# Side-chain requirements of a minibinder against an archaeal KH domain protein

The site on this KH domain-containing protein from Candidatus Bathyarchaeota posed a mixed chemical problem. Flexible, positively charged arginines and lysines lay among nonpolar side chains and exposed backbone, so a binder had to accommodate charge, shape and hydrogen bonding together.

Target sequence: MVREGFRNLMRSKICTVDLKSGILCPKCEEKVRMGEVSQLDLEVAKALLSLESKYPALQDVYFHKAVEAGDLLVVLVGRNDLPKVLSYGGRLGRELSEKLGKRKVKFIAYDSDKRRLLEELFSPAAILTVNTLWLPDGSTETKVVISRRDARRIPISIKTIKDLAKSLMNISLRVEFEGPPAYKTVRG

Starting binder, with three helices: GVDFDEIFELLRERGDRYGNNFSDTKEDAREFLEDQFELYVEADGVDDYEEFMEEQLADLKEDQ

This is the structural model for those sequences.
Amino acid sequence: MVREGFRNLMRSKICTVDLKSGILCPKCEEKVRMGEVSQLDLEVAKALLSLESKYPALQDVYFHKAVEAGDLLVVLVGRNDLPKVLSYGGRLGRELSEKLGKRKVKFIAYDSDKRRLLEELFSPAAILTVNTLWLPDGSTETKVVISRRDARRIPISIKTIKDLAKSLMNISLRVEFEGPPAYKTVRG
Amino acid sequence: GVDFDEIFELLRERGDRYGNNFSDTKEDAREFLEDQFELYVEADGVDDYEEFMEEQLADLKEDQ
């Protein structure tokens, strides 16, 4: 009797064999054609898989998708997988950046709920409210209100967050600040 | 004033705790702080870079 061994490998919407070979099976090719998987997703998935031998925690990770804004690459992984990729500190993101020509990498948890994805983008700043605004020309905006105190804790520029909201969620984002000004400000 | 090298070290350490490389170089840290200063002025209405840097340093020390 021959025992077949297998290794857990990073998983995604694309078969691992297809990622390793660079040849998509008909099912995976359909996902790309239908827009379920982007070319960026393929590039990031291949890069992550190539790093698996150096970063073994990737073996248990599901990669959902990637989006970019400027020089930032946001990589979405399973909620329970996020701690695994973060266990290497900044090293994994740095090596991924080197492979993909991006200089900054942020891992966030994937969620189908747009409200939760917005929270990931603004973290650690807390979102106070989220509202959809319908504009006269038929378009929509999503308004997010952040406390003035939390604005300083947003780790990514507001411009970048707006770009990500468009790329990841197809949201035109408006950001407003509410609450008292900083009380430690001294007038001269 | 606030010592930029101290803020840079704290930003780099925070990035490492959060698993990112946003401020691995002093150039990246300066860009981040400039972006955050614009936000600070918009949110608080105070156009005082030294005060902003003091508050950033205080916030980073609390985050440890």
């Amino acid at each position: 009797m021959v025992r077949e061994g297998f290794r857990n490998l990073m998983r995604s919407k694309i078969c691992t064999v297809d990622l390793k070979s660079g040849i998509l099976c008909p099912k995976c090719e359909e996902k790309v054609r239908m827009g379920e998987v982007s070319q960026l997703d393929l590039e990031v998935a291949k890069a992550l898989l190539s790093l698996e031998s150096k970063y073994p925690a990737l073996q248990d990770v599901y990669f959902h998708k990637a989006v970019e804004a400027g020089d930032l690459l946001v990589v979405l992984v399973g909620r329970n997988d996020l701690p695994k990729v973060l266990s290497y500190g900044g090293r994994l993101g740095r090596e991924l950046s080197e492979k993909l020509g991006k200089r900054k990498v942020k891992f966030i948890a994937y969620d189908s709920d747009k409200r939760r994805l917005l929270e990931e983008l603004f973290s650690p700043a807390a979102i106070l409210t989220v509202n959809t605004l319908w504009l006269p020309d038929g378009s929509t905006e999503t308004k997010v209100v952040i406390s003035r105190r939390d604005a300083r804790r947003i780790p990514i520029s507001i411009k970048t967050i707006k770009d990500l909201a468009k790329s990841l969620m197809n949201i035109s984002l408006r950001v407003e600040f509410e609450g008292p000004p900083a009380y430690k400000t001294v007038r001269g | 004033g606030v010592d930029f090298d101290e803020i840079f070290e704290l930003l780099r350490e925070r990035g490492d705790r959060y698993g990112n490389n946003f401020s691995d170089t002093k150039e990246d840290a300066r860009e981040f702080l400039e972006d955050q200063f614009e936000l600070y002025v918009e949110a608080d209405g105070v156009d005082d870079y030294e005060e902003f840097m003091e508050e950033q340093l205080a916030d980073l020390k609390e985050d440890q």

Every structure and outcome here reflects a computational prediction of the interface, and none was measured in a laboratory. Each variant was compared with its parent, the best design at that point. Residue numbers up to 64 refer to the binder, and higher numbers to the target.

## S23Y+Q56M

S23Y+Q56M made predicted binding much stronger and became the parent. In helix 3, Q56 had only grazed target R152, whereas methionine lay against it. Loop residue S23 had no stable contact, and tyrosine just reached target P155. Binder R14 also gained a hydrogen bond to the R152 backbone and contact with R153. Better packing around these arginines may explain the gain, although neither mutation was isolated in this variant.

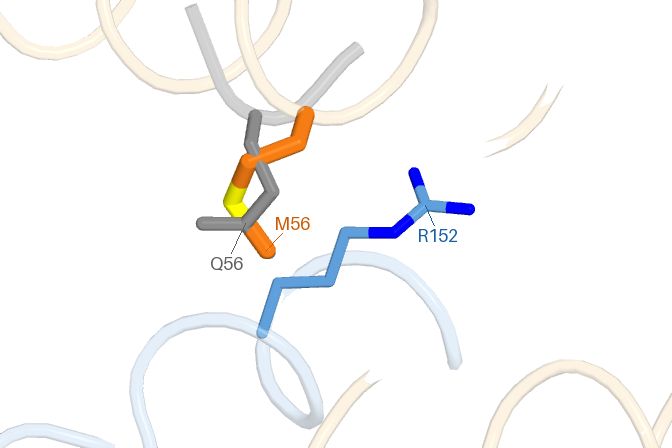
Q56M beside target R152, with the old side chain in gray, the new one in orange and the target in blue. Each close-up shows one of several predicted models, with close polar atoms joined by dashes; only those that persist from model to model count as bonds in the text.

## G19W+N20S

The G19W+N20S variant was predicted to bind far worse. Both loop residues had lightly touched the target around G89 and G90, and afterward the binder could not be placed reliably. Glycine permits tight turns and close approaches that tryptophan may have prevented, but loss of the asparagine could also have mattered.

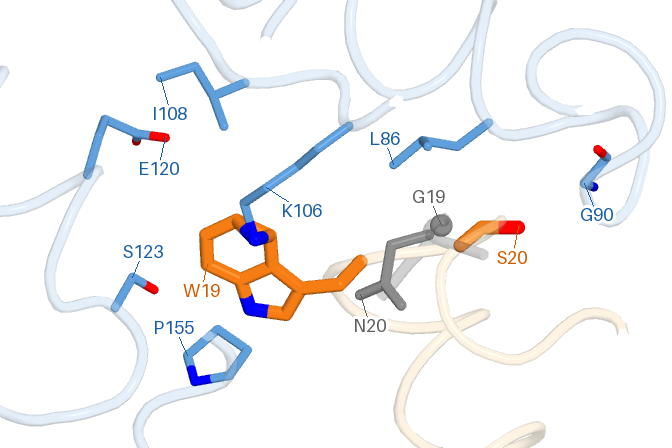
G19W+N20S with target L86, G90, K106 and P155 among the residues drawn.

## R14E

R14E weakened the modelled interaction. From helix 1, the arginine had hydrogen-bonded to the backbone of target R152 and rested against R153, while glutamate made no lasting contact. Although its charge complemented the site, it was probably too short, and a carboxylate cannot donate a hydrogen bond to a backbone carbonyl.

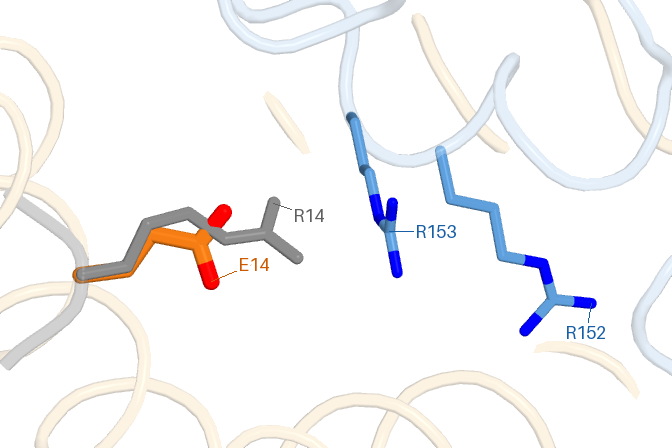
R14E near target R152 and R153.

## R14Y+Q36D

R14Y+Q36D gave a much poorer predicted binder, with no dependable docking arrangement. R14 had bonded to the backbone of target R152, and Q36 in helix 2 to that of A151 and I154. Replacing both donors plausibly released this target loop, particularly since aspartate is shorter than glutamine and lacks its amide.

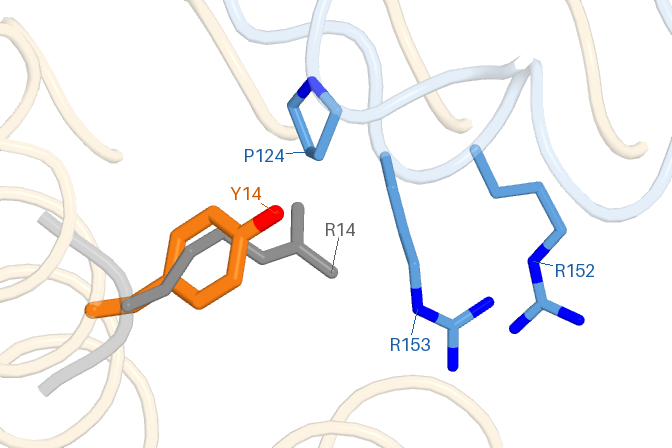
R14Y with target P124, R152 and R153.

## M56L+E62A

Predicted binding was weaker with M56L+E62A. In helix 3, branched leucine only brushed target R152, where methionine had fitted closely, and alanine removed the salt bridge from E62 to R149. Either loss could have been responsible. New salt bridges from binder D16 to R94 and D28 to K104 did not compensate.

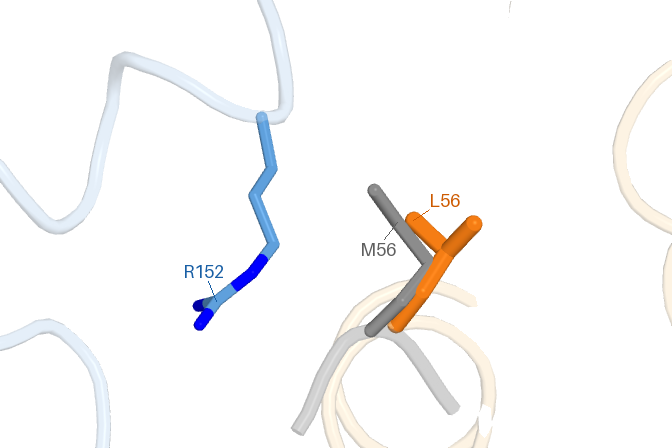
M56L next to target R152.

## M56E

M56E was expected to hurt binding. Glutamate formed a salt bridge with target R152 in place of the methionine's packing. This suggested that position 56 was better served by a flexible nonpolar chain lying along the arginine than by another charge, perhaps because a carboxylate is costly to draw out of water.

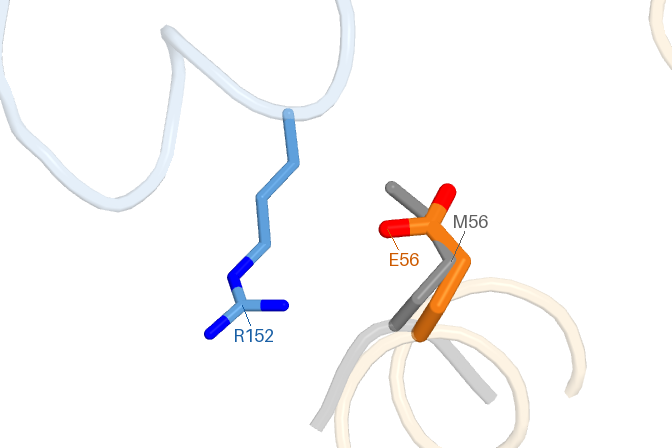
M56E next to target R152.

## Y18F+L39P+E55A+D63A

With Y18F+L39P+E55A+D63A, the modelled interaction became much weaker and the binder's position uncertain. Y18 had contacted target P124, L39 had leaned on F177, and E55 and D63 had paired with R152 and R153, respectively. Proline, which lacks a backbone NH, may have disrupted helix 2, but its effect could not be separated from the other changes.

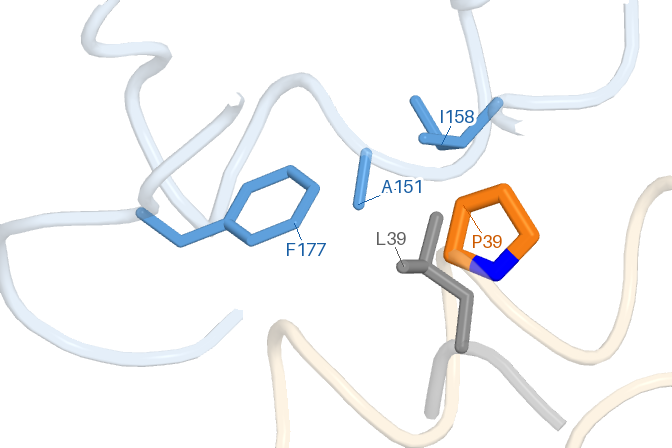
L39P with target A151, I158 and F177.

## F22A

F22A was predicted to bind better and was carried forward. The loop phenylalanine had contacted target L72, K104, V105, K106, P155 and I156, whereas alanine touched only K104. Nearby, binder D16 lost its hydrogen bond to G90 but gained contact with G89 and a salt bridge to R94. The contacts did not readily explain the improvement; possibly the smaller residue let the loop settle more comfortably.

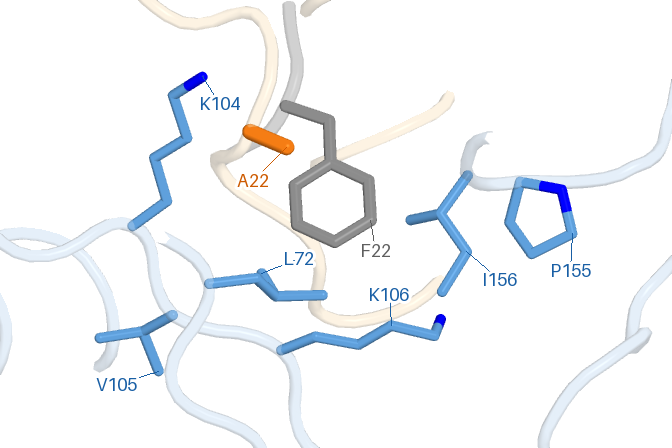
F22A amid target L72, K104, V105, K106, P155 and I156.

## D44T

D44T sharply weakened predicted binding, leaving no well-defined complex. The aspartate, at the end of helix 2, had rested against target P181, a modest contact for so large an effect. Losing a negative charge near a basic surface, or adding a branched side chain at the helix end, might have been responsible.

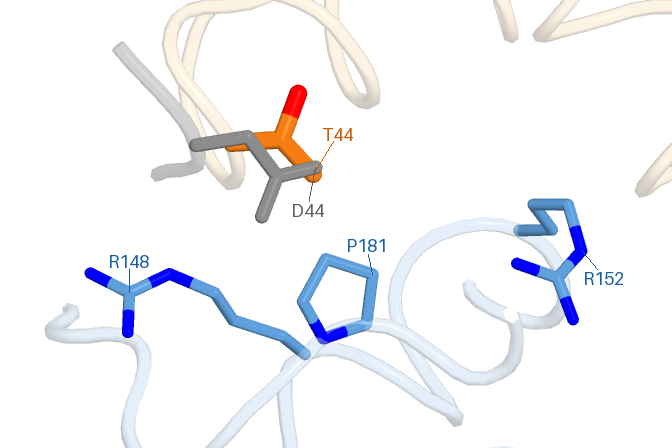
D44T with target R148, R152 and P181.

## D28S+Y40F+A43L+F52L

D28S+Y40F+A43L+F52L left predicted binding about the same and was not kept. In helix 2, F40 settled against target A151 and R152, and L43 reached F177 while retaining its backbone hydrogen bond to R148. However, S28 lost the K104 salt bridge, L52 lost contact with R152, and binder R14 and D63 lost their bonds to R152 and R153. Gains and losses may have cancelled.

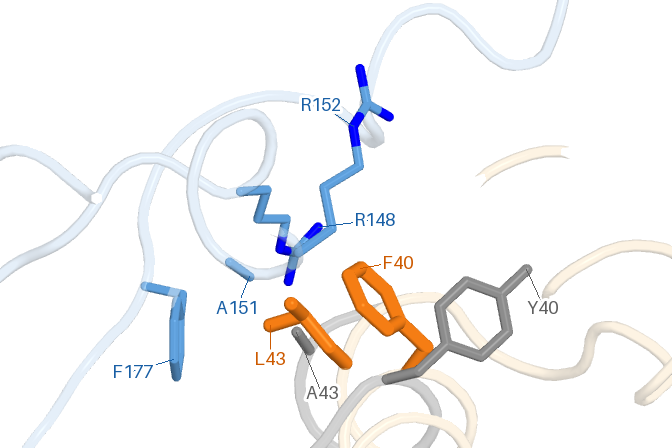
A43L+Y40F with target R148, A151, R152 and F177.

## A22F+M56Q

The double reversion A22F+M56Q was a far poorer predicted binder. Phenylalanine recovered its broad contacts around target K104 and P155, while glutamine scarcely reached R152 and binder R14 lost its bond to that residue's backbone. The result agreed with the earlier preferences for alanine at 22 and methionine at 56, without apportioning the loss.

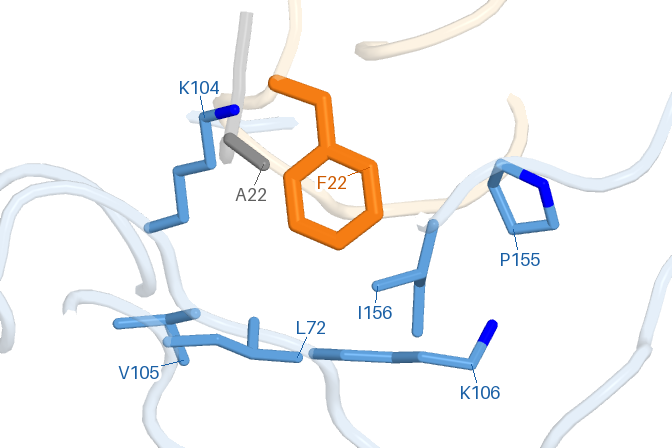
A22F amid target L72, K104, V105, K106, P155 and I156.

## N21K+D35T

N21K+D35T was expected to hurt binding severely, and no reliable placement emerged. Loop residue N21 had hydrogen-bonded to the backbone of target G93 and V105, also pairing its own backbone with V105. D35 in helix 2 had contacted S157. A long, cationic lysine probably could not reproduce the amide's geometry on this basic surface, though threonine may have contributed.

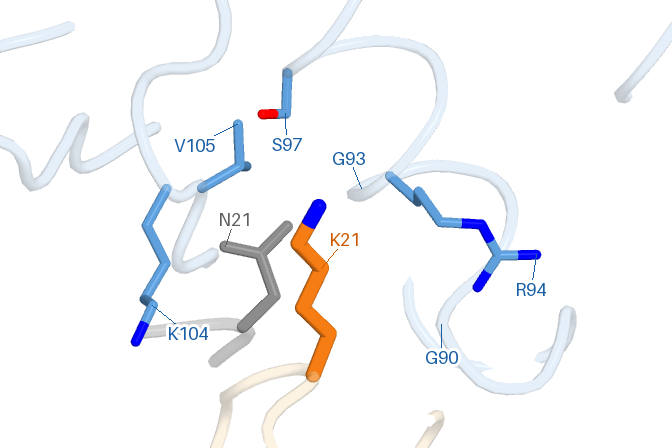
N21K with target G90, G93, R94, S97, K104 and V105.

## D16E+Y18D+E55K+D63G

The modelled interaction got weaker with D16E+Y18D+E55K+D63G. E16 preserved the contacts with target G89 and R94, but D18 gave up the tyrosine's packing against P124. K55 still touched R152 without a salt bridge, and G63 no longer paired with R153. Lost aromatic contact and poorer charge matching in helix 3 were both plausible causes.

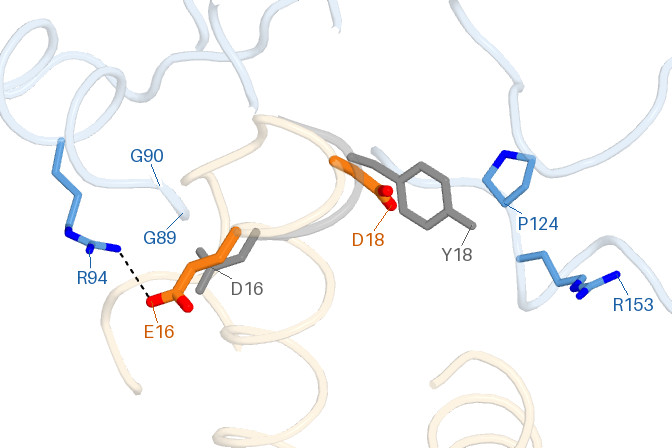
D16E+Y18D with target G89, G90, R94, P124 and R153.

## A22F+D28Q

A22F+D28Q was predicted to bind much worse. The ring regained its former contacts, while Q28 lost both the packing and the salt bridge with target K104, and binder D16 lost its pairing with R94. Phenylalanine at 22 again accompanied a decline, but glutamine's share remained unknown.

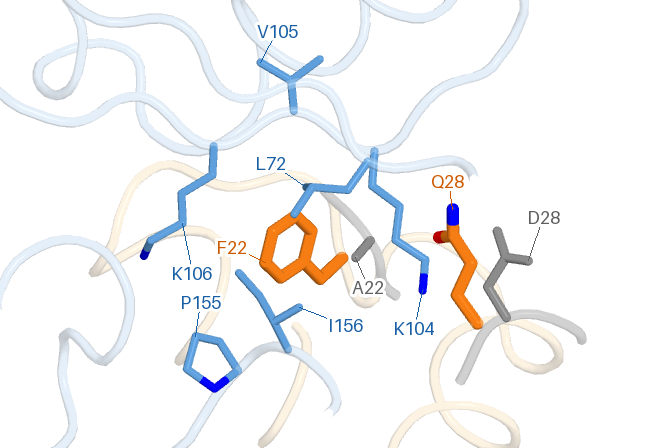
A22F+D28Q with target L72, K104, V105, K106, P155 and I156.

## D28N

D28N made no appreciable difference to predicted binding, and the parent was retained. Asparagine, similar in size to aspartate, stayed against target K104 without forming a salt bridge. The charge at this helix 2 position therefore appeared dispensable.

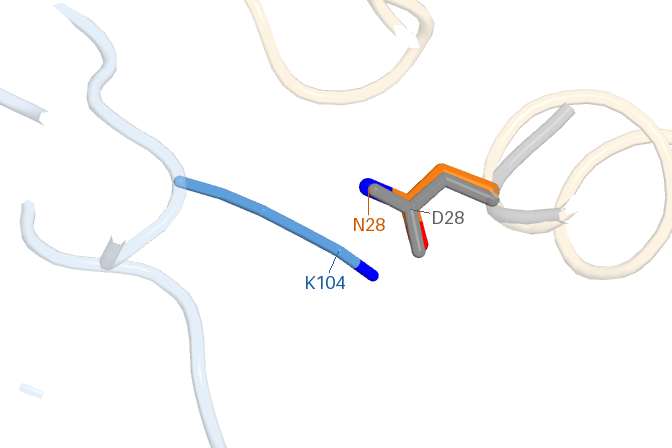
D28N beside target K104.

## D63V

The modelled interaction was essentially unchanged by D63V, which was not adopted. Valine, near the end of helix 3, lost the salt bridge with target R153, but binder D59 formed one instead. A neighboring acid thus seemed able to cover the loss.

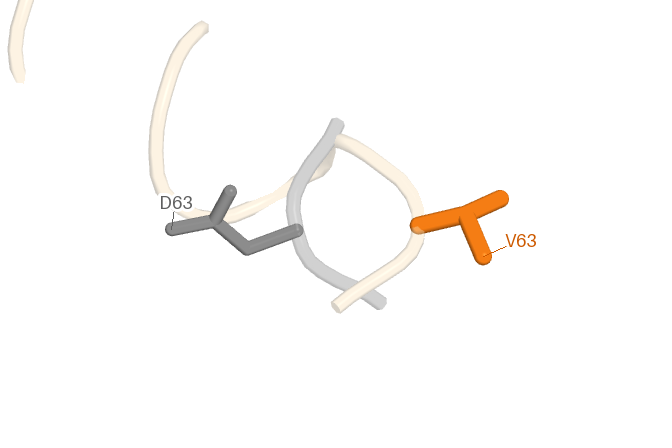
D63V, with the old binder laid onto the new pose and no target residue close enough to draw.

## D28N+F32Y+A43I+A58E

Predicted binding grew stronger with D28N+F32Y+A43I+A58E, and these mutations were kept. In helix 2, Y32 retained the ring's contact with target P155 and added hydrogen bonds to the backbone of R152 and I154. I43 kept its backbone bond to R148 and now nestled against R148 and F177. N28 touched K104 without a salt bridge, and position 58 still made no stable contact. The new hydroxyl and the larger nonpolar side chain were the likeliest contributors, but neither was tested alone.

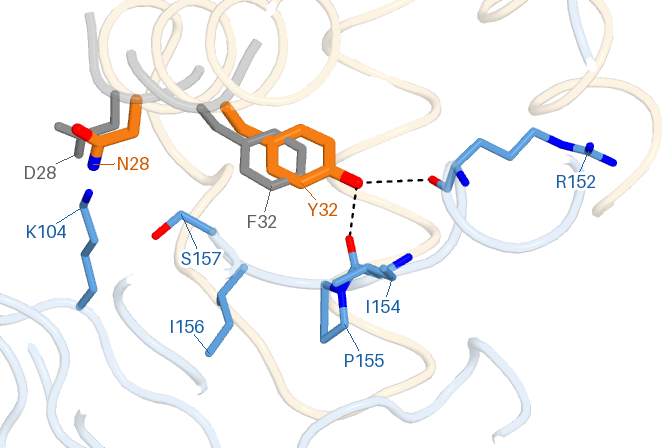
F32Y+D28N with target K104, R152, I154, P155, I156 and S157.

## Final design and preferences of the site

The best design carried F22A+S23Y+D28N+F32Y+A43I+Q56M+A58E. It was a far better predicted binder than the start, with a confidently modelled interface.

Final sequence: GVDFDEIFELLRERGDRYGNNAYDTKENAREYLEDQFELYVEIDGVDDYEEFMEEMLEDLKEDQ

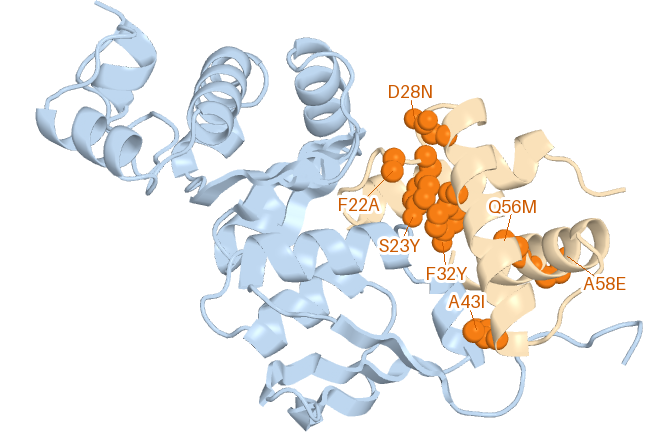
The whole final complex, with the target pale blue, the binder pale orange and side chains that differ from the start as orange spheres.

The predictions favored a compact binder loop along the target strand from K104 to F107. G19 and N21 paired with its backbone, alanine suited position 22 better than phenylalanine, and Y23 reached P155. Across target R148 to P155, they favored side chains able to donate hydrogen bonds to backbone, as R14, Y32, Q36 and Y40 did in the final model. Nonpolar L39 and I43 covered F177, and flexible M56 lay against R152. Acids at 16, 24, 31, 44, 59, 62 and 63 met the target's basic residues, although the charge at 63, like that at 28, could be removed individually.

Single mutations argued against glutamate at 14 or 56, phenylalanine at 22 and threonine at 44. Combined mutations gave less certain warnings against bulk at 19, lysine at 21, aspartate at 36 and proline in helix 2. Despite the site's positive charge, the predictions favored keeping backbone hydrogen bonds and packing against arginine over exchanging them for extra acids.